User: The target is a peptidylprolyl isomerase, possibly a single domain of it: MGVEIQRIKPGDGKTFPQEGDKVQIHYVGKLQATGEQFDSSRDRGKPFETLIGMKKVIKGVPQLSLGEKAVLTISPDYGYGAKGYPPVIPPNSTLIFEVELLKIN

The starting binder is this nanobody: QLQLVETGGGLVKPGGSLRLSCVVSGFTVSTAILAWVRQAPGKELEWVSSIKAKAGKTYYEDSVKGRFTISTDNAKNTLYLQMSSLKPEDTAVYYCARFEGFNLGFDYWGQGTQVTVSS

In silico complex, binder last:
């Protein structure tokens, strides 16, 4: 249901992204149903950068503290929904994102 | 800054061939997930083909399968779409785009190149 977080490596426990902050993360995205990786910033060798609060971004990063690694489980309604994004994301896909919060601003 | 620039469009007769190029700067094609997407006059955007460059996996929409080939040239940091057996239905503006799964779709697009297939 929504975004579930399994924490893997603790962050600093104090510094959390706020709306409007710029964050850098590494992520690996997989389809829960098949285990297939559909995307990875680690494969590109460059952290993914985004602003916190954008509507078209996977949610959950603001709940991580600086340096934290976590696995985010994203229900379809928080991901690509009933339509998916063929051919990369099938319809009604639950997504697994392994995320590391590298930098805030 | 990220930039994708398409070239190679033009007017071609049915049955002809064209090769579209998408020159990329600001990121490396060899590790990207890239796509060709087209828009015919008065129609919605239609996904055509994708490549997961690192894995070497290619994907095609059914109507272009066997006629179009997506590829990359890592040394030139360029994505290609080789189109053959072109039909009037292939007439469209063709865009290259980068898939970014954390941004729920394509985050960067080129400006497009026009392909017109007509007698």
């Amino acid at each position: 249901m929504g975004v579930e977080i399994q924490r893997i490596k603790p962050g600093d426990g104090k510094t959390f992204p706020q709306e409007g902050d710029k964050v850098q993360i590494h992520y690996v995205g997989k389809l829960q149903a098949t285990g297939e990786q559909f995307d990875s910033s680690r494969d590109r060798g460059k952290p993914f950068e985004t602003l916190i609060g954008m509507k078209k971004v996977i949610k959950g990063v603001p709940q991580l503290s600086l340096g934290e690694k976590a696995v985010l489980t994203i229900s379809p309604d928080y991901g690509y929904g009933a339509k998916g994004y063929p051919p990369v994301i099938p319809p009604n896909s639950t997504l697994i994102f392994e995320v590391e919060l590298l930098k805030i601003n | 800054q990220l930039q994708l620039v398409e070239t190679g469009g033009g007017l071609v007769k049915p049955g002809g061939s064209l090769r579209l190029s998408c020159v990329v700067s600001g990121f490396t094609v060899s590790t990207a997930i890239l796509a060709w997407v087209r828009q015919a006059p008065g129609k919605e955007l239609e996904w055509v083909s994708s490549i997961k460059a690192k894995a070497g996996k290619t994907y095609y929409e059914d109507s272009v399968k066997g006629r179009f080939t997506i590829s990359t040239d890592n040394a030139k940091n360029t994505l290609y779409l080789q189109m053959s057996s072109l039909k009037p239905e292939d007439t469209a503006v063709y865009y290259c785009a980068r898939f970014e799964g954390f941004n729920l779709g394509f985050d960067y697009w080129g400006q497009g190149t026009q392909v017109t297939v007509s007698s």

How does it sit on the target?

Reply: It has no reliably predicted placement. All structures and binding outcomes here come from computation, not measurement. Residues are numbered sequentially along each chain, without an antibody scheme, and each step is compared with the parent, the best design so far.

User: What does E100R do in the binder's CDR3?

Reply: It is predicted to be neutral, so the parent stays. The charge flips from negative to positive, but neither version settles on the target, so no partner can be assigned to either side chain.

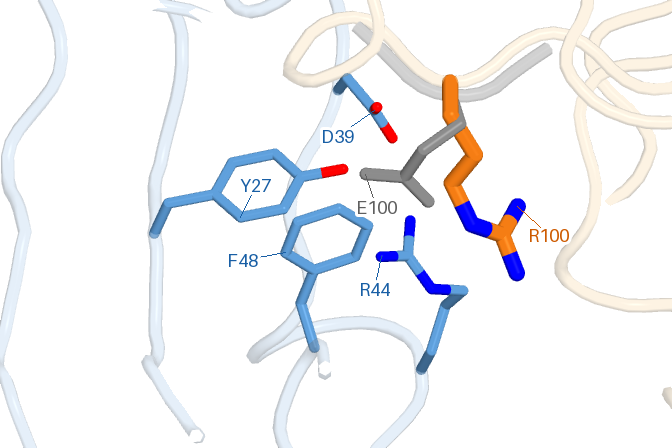
E100R near target Tyr27, Asp39, Arg44 and Phe48, with the old side chain gray, the new one orange and target residues blue. Dashes in these pictures mark polar contacts in a single prediction; only those that persist from model to model count as bonds in the text.

User: And T28Y, in CDR1?

Reply: This substitution is predicted to be tolerated, without a gain, and is not kept. A large aromatic side chain replaces a small polar one, and the nanobody's placement remains uncertain.

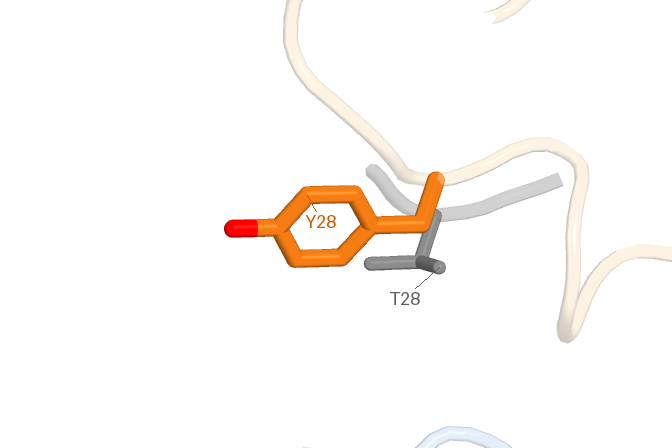
T28Y, with no target residue near enough to be drawn.

User: What about F102W in CDR3?

Reply: It is computed to be unfavorable. Tryptophan keeps the aromatic character while adding bulk and a polar NH, but without a dependable pose the cause is unclear.

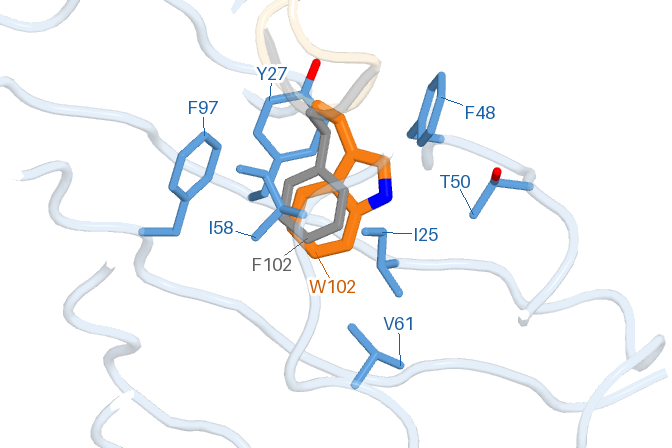
F102W with target Ile25, Tyr27, Phe48, Ile58 and Phe97.

User: How does G105P fare in the same loop?

Reply: It is predicted to be damaging. Proline restricts the backbone where glycine leaves it free, so CDR3 may lose a shape it needs, though no contacts confirm this.

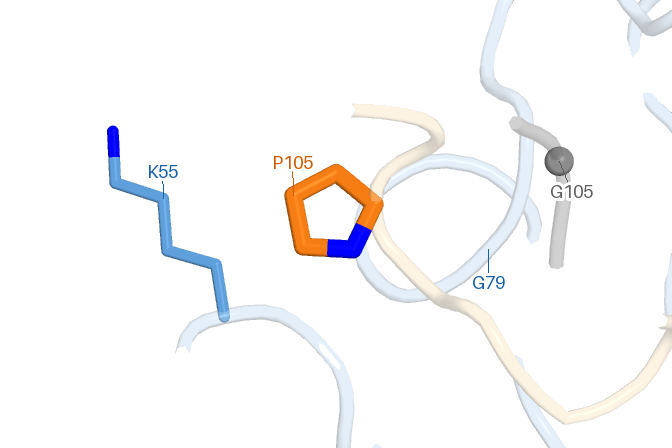
G105P near target Lys55 and Gly79, with the old binder laid onto the new pose.

User: Suppose I33L in CDR1 comes with F102Y.

Reply: Together they are predicted to diminish binding. One moves an aliphatic branch and the other adds a hydroxyl to the ring. The complex is still poorly defined, and neither can be singled out.

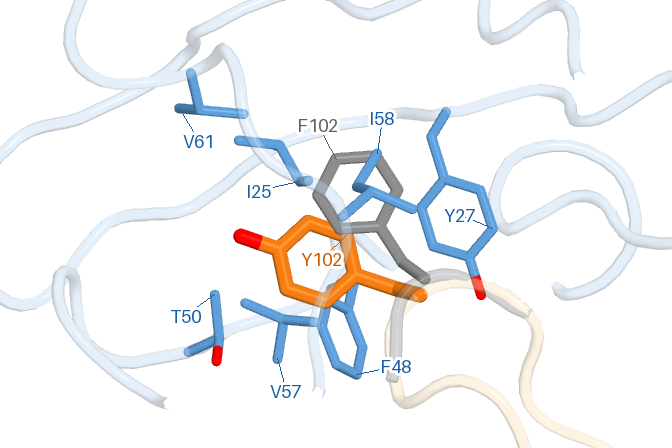
F102Y with target Ile25, Tyr27, Phe48 and Ile58.

User: And I33V with L104W, in CDR3?

Reply: That pair is predicted to be deleterious. Binder position 33 shrinks while 104 gains a bulky ring system, and there are no trustworthy contacts to explain the loss.

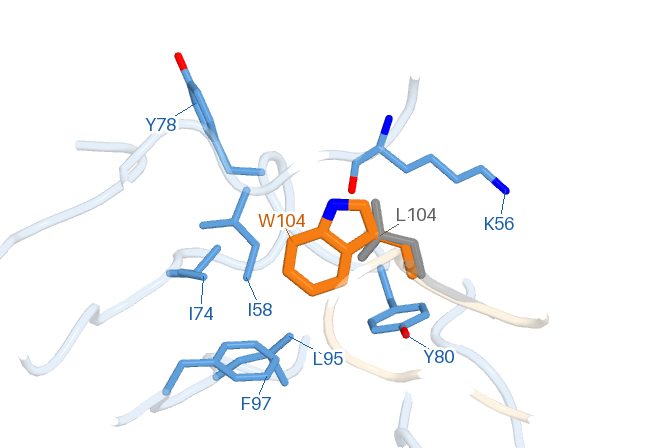
L104W with target Lys56, Ile58, Tyr78 and Tyr80.

User: What happens with F99M, also in CDR3?

Reply: The step is computed to be unfavorable, leaving the starting design as parent. A flexible chain replaces a flat ring, which suggests that the ring is useful, although neither design is placed with confidence.

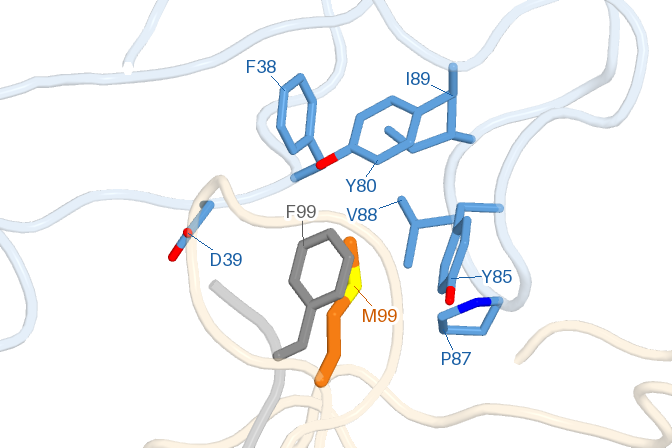
F99M with target Phe38, Tyr80, Tyr85, Val88 and Ile89.

User: How about F99W with F106I, further along the loop?

Reply: The pair is predicted to be neutral and is not carried forward. This variant does adopt a defined pose: binder Trp99 lies against target Phe38, Asp39, Tyr80, Tyr85, Val88 and Ile89, while binder Ile106 just grazes target Tyr85. That largely aromatic and aliphatic patch seems able to hold a big ring, though the two substitutions could offset each other.

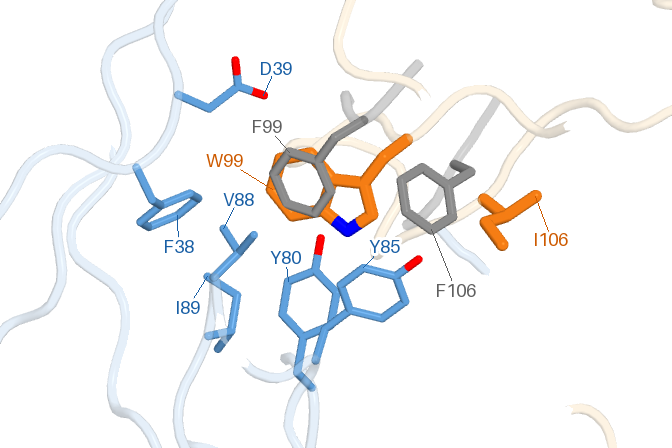
F99W and F106I with target Phe38, Tyr80, Tyr85, Val88 and Ile89.

User: What does S50T do in CDR2?

Reply: It is predicted to be advantageous, and this design becomes the parent. Where the serine version has no settled placement, the nanobody now takes a defined one, with its Thr50 resting on target Pro87. Threonine keeps the hydroxyl and adds a methyl group, which plausibly suits the nonpolar proline ring.

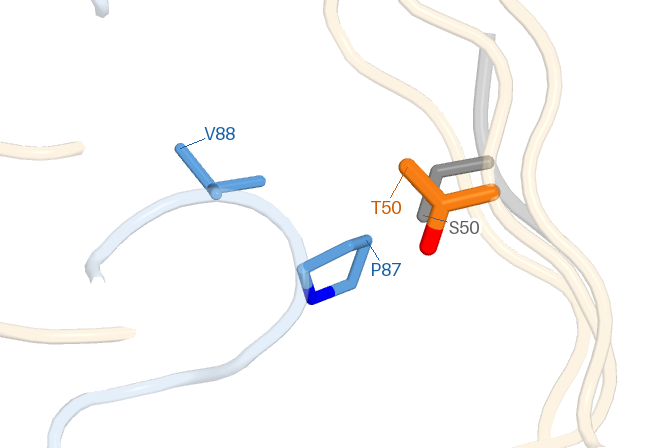
S50T beside target Pro87 and Val88.

User: On that parent, what about T28Y with T31G in CDR1?

Reply: They are predicted to boost binding greatly, and both are kept. Binder Thr28 has no consistent contact, whereas Tyr28 lies against target Arg44 and Gly45 and forms a backbone-to-backbone hydrogen bond with Arg44. Binder Thr31 rests on target Asp43, while Gly31 only brushes Ser40, Asp43 and Arg44.

Elsewhere, binder Phe27 and Ala32 close around target Arg44, and framework Leu2 reaches target Lys46. Binder Ile33 loses its contact with target Asp39, and binder Leu104 its backbone hydrogen bond to target Tyr80. Glycine may let the loop settle closer, but T28Y alone was tried only on a different parent, so the credit belongs to the pair.

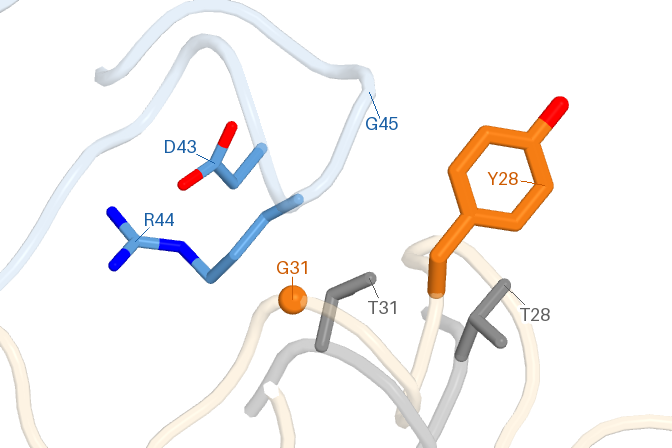
T28Y and T31G with target Asp43, Arg44 and Gly45.

User: How does F99V compare?

Reply: It is predicted to be severely damaging. Binder Phe99 touches target Phe38, Asp39, Tyr80, Tyr85, Val88 and Ile89, and with valine the whole placement becomes uncertain. Valine is probably too short to span that patch. Since the longer methionine also loses ground, a broad aromatic face seems to matter.

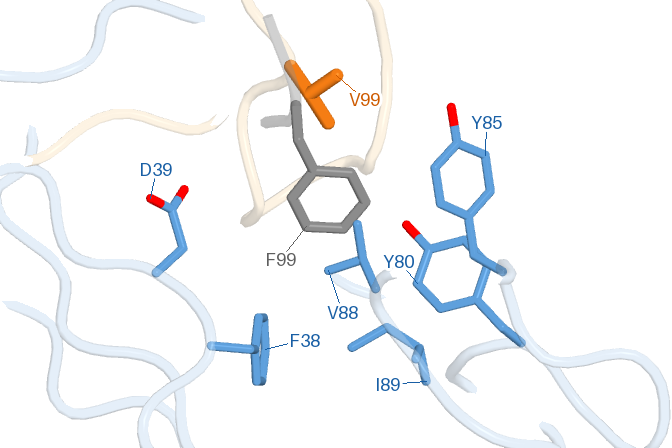
F99V with target Phe38, Tyr80, Tyr85, Val88 and Ile89.

User: And F99I together with E100Y?

Reply: This step is computed to be highly unfavorable, and no reliable pose remains. Besides the Phe99 ring, the binder gives up Glu100, which forms a salt bridge with target Arg44, hydrogen-bonds to target Tyr27 and lies against both that tyrosine and target Phe48. Either loss could be responsible.

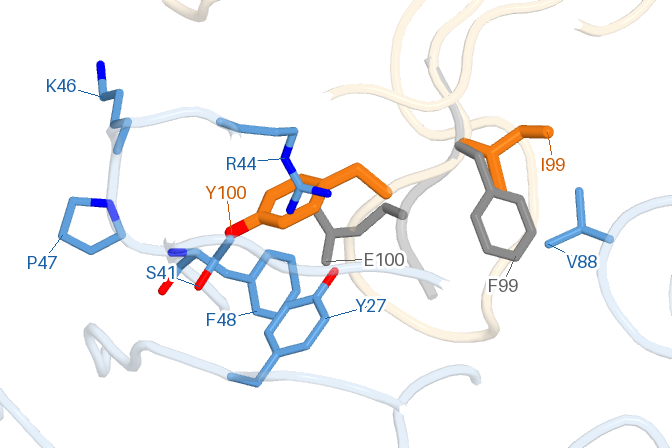
F99I and E100Y laid onto the parent's pose, with target Tyr27, Arg44, Phe48 and Val88.

User: What comes of Y28W with F102M?

Reply: They are predicted to be tolerated, but the parent stays. Binder Trp28 keeps the backbone hydrogen bond and packing with target Arg44, though it misses Gly45. Binder Phe102 fills a hydrophobic pocket of target Ile25, Tyr27, Phe48, Ile58, Val61, Leu72, Phe97 and Val99. Met102 no longer reaches Ile25, Val61 or Leu72 there, but keeps the rest, along with a backbone hydrogen bond to target Ile58. A flexible nonpolar chain apparently serves, at least in this pairing.

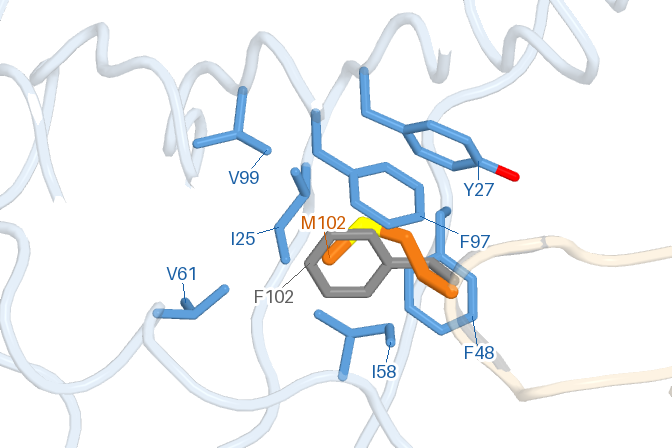
F102M with target Tyr27, Phe48, Ile58, Phe97 and Val99.

User: What about N103A in CDR3?

Reply: It is predicted to be beneficial and joins the parent. Both asparagine and alanine touch target Phe48, but the neighboring binder Leu104 now regains its backbone hydrogen bond to target Tyr80. The smaller side chain may let the loop seat better.

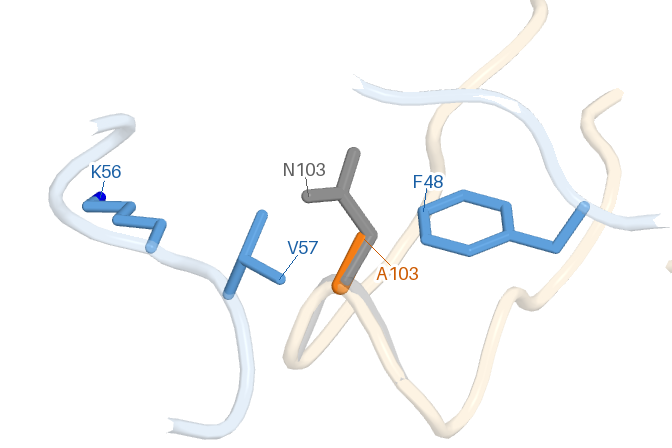
N103A with target Phe48, Lys56 and Val57.

User: What does E100Y do by itself?

Reply: It is predicted to diminish binding sharply. Binder Tyr100 lies against target Arg44 and Phe48, but the salt bridge to Arg44 and the hydrogen bond to target Tyr27 are gone, and binder Leu2 leaves target Lys46. The carboxylate's polar interactions appear to be worth more than ring packing, even with the like charge of target Asp39 nearby.

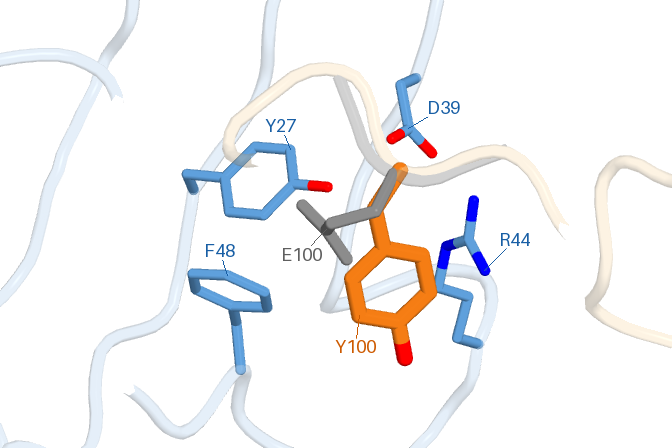
E100Y with target Tyr27, Asp39, Arg44 and Phe48.

User: And A103E?

Reply: Glutamate here is computed to be unfavorable. It keeps alanine's contact with target Phe48, adds target Val57 and forms a salt bridge with target Lys55, while binder Phe102 loses touch with Val57. The longer chain may disturb its neighbor's fit by more than the new charge pair repays.

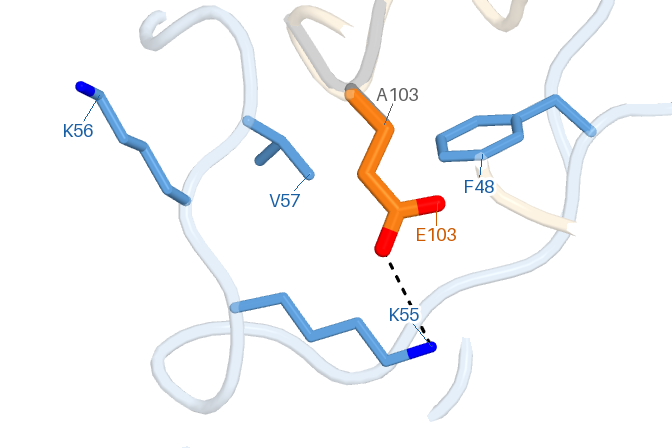
A103E with target Phe48, Lys55, Lys56 and Val57.

User: How does A103V fare?

Reply: It is predicted to be deleterious. Valine touches target Phe48 as alanine does, but binder Gly101 loses its backbone hydrogen bond to target Tyr27, and binder Leu2 its contact with target Lys46. With asparagine, glutamate and valine all behind alanine, small size looks more important than polarity here.

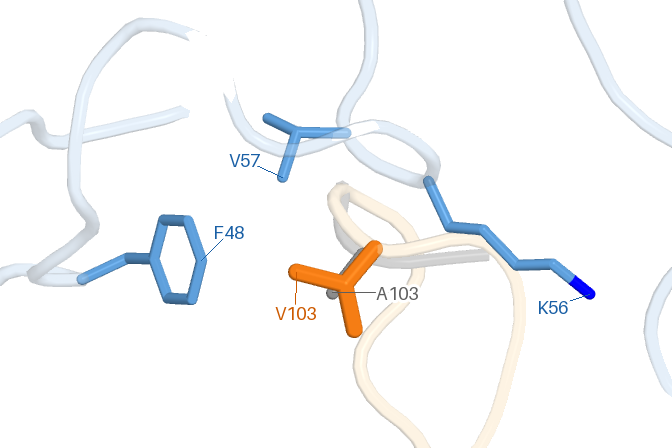
A103V with target Phe48, Lys56 and Val57.

User: What about the reversal T50S?

Reply: Returning to serine is predicted to be damaging. Binder Thr50 sits against target Pro87, which serine hardly reaches. This agrees with the earlier step and supports a packing role for the methyl group.

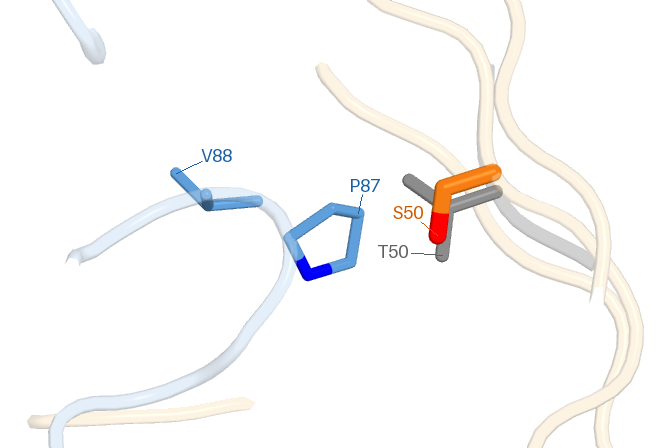
T50S beside target Pro87 and Val88.

User: And Y28Q with G31Y?

Reply: The combination is computed to be unfavorable. Binder Gln28 makes no lasting contact, giving up the hydrogen bond to target Arg44 and the packing on Arg44 and Gly45. Binder Tyr31 leans on that arginine more than glycine does, but binder Phe27 and Ala32 come away from it, and Leu2 from target Lys46. CDR1 seems to be displaced, though either substitution could be the cause.

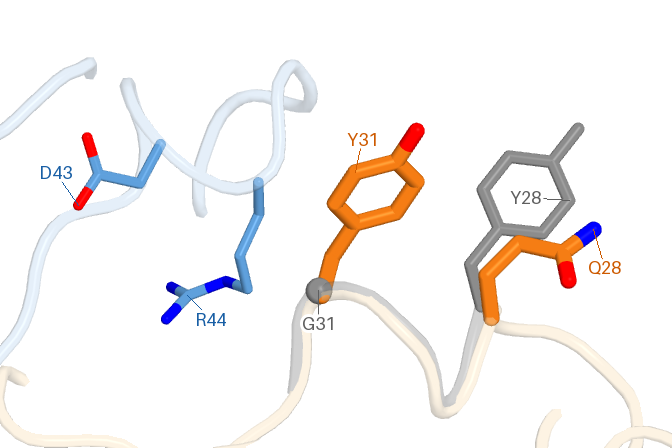
Y28Q and G31Y near target Asp43 and Arg44, with the old binder laid onto the new pose.

User: Which design is best overall?

Reply: The one carrying T28Y, T31G, S50T and N103A, which has a confidently modelled interface and is predicted to bind far better than the start: QLQLVETGGGLVKPGGSLRLSCVVSGFYVSGAILAWVRQAPGKELEWVSTIKAKAGKTYYEDSVKGRFTISTDNAKNTLYLQMSSLKPEDTAVYYCARFEGFALGFDYWGQGTQVTVSS

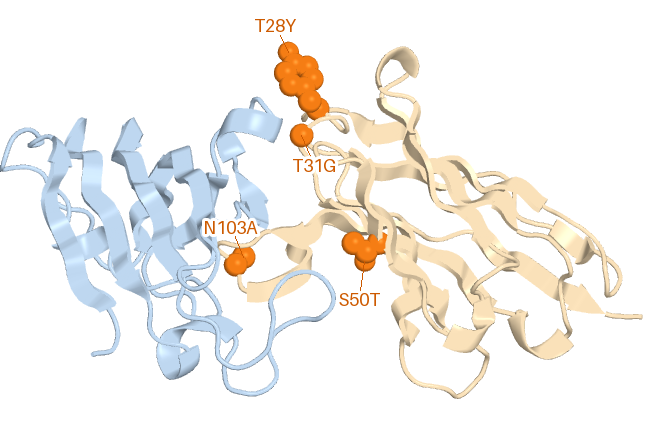
The whole final complex, with the target pale blue, the binder pale orange and side chains that differ from the start as orange spheres.

User: So what does this target want from a binder?

Reply: The predictions favor a CDR3 that carries the core of the interface. That means an aromatic ring at binder position 99 against target Tyr80, Tyr85, Val88 and Ile89, and glutamate at 100 for target Arg44 and Tyr27. Binder Phe102 fills the hydrophobic pocket, with methionine tolerated alongside Y28W. A small alanine suits position 103, amid backbone hydrogen bonds from binder Gly101, Phe102 and Leu104.

Around that core, they favor binder Thr50 against target Pro87, and an aromatic residue at 28 paired with glycine at 31, with CDR1 gathered around target Arg44. They disfavor methionine or valine at binder position 99, tyrosine at 100, larger side chains at 103, serine at 50, and Gln28 combined with Tyr31. Tryptophan at 102 and proline at 105 also look best avoided, though that evidence comes from designs without a settled pose.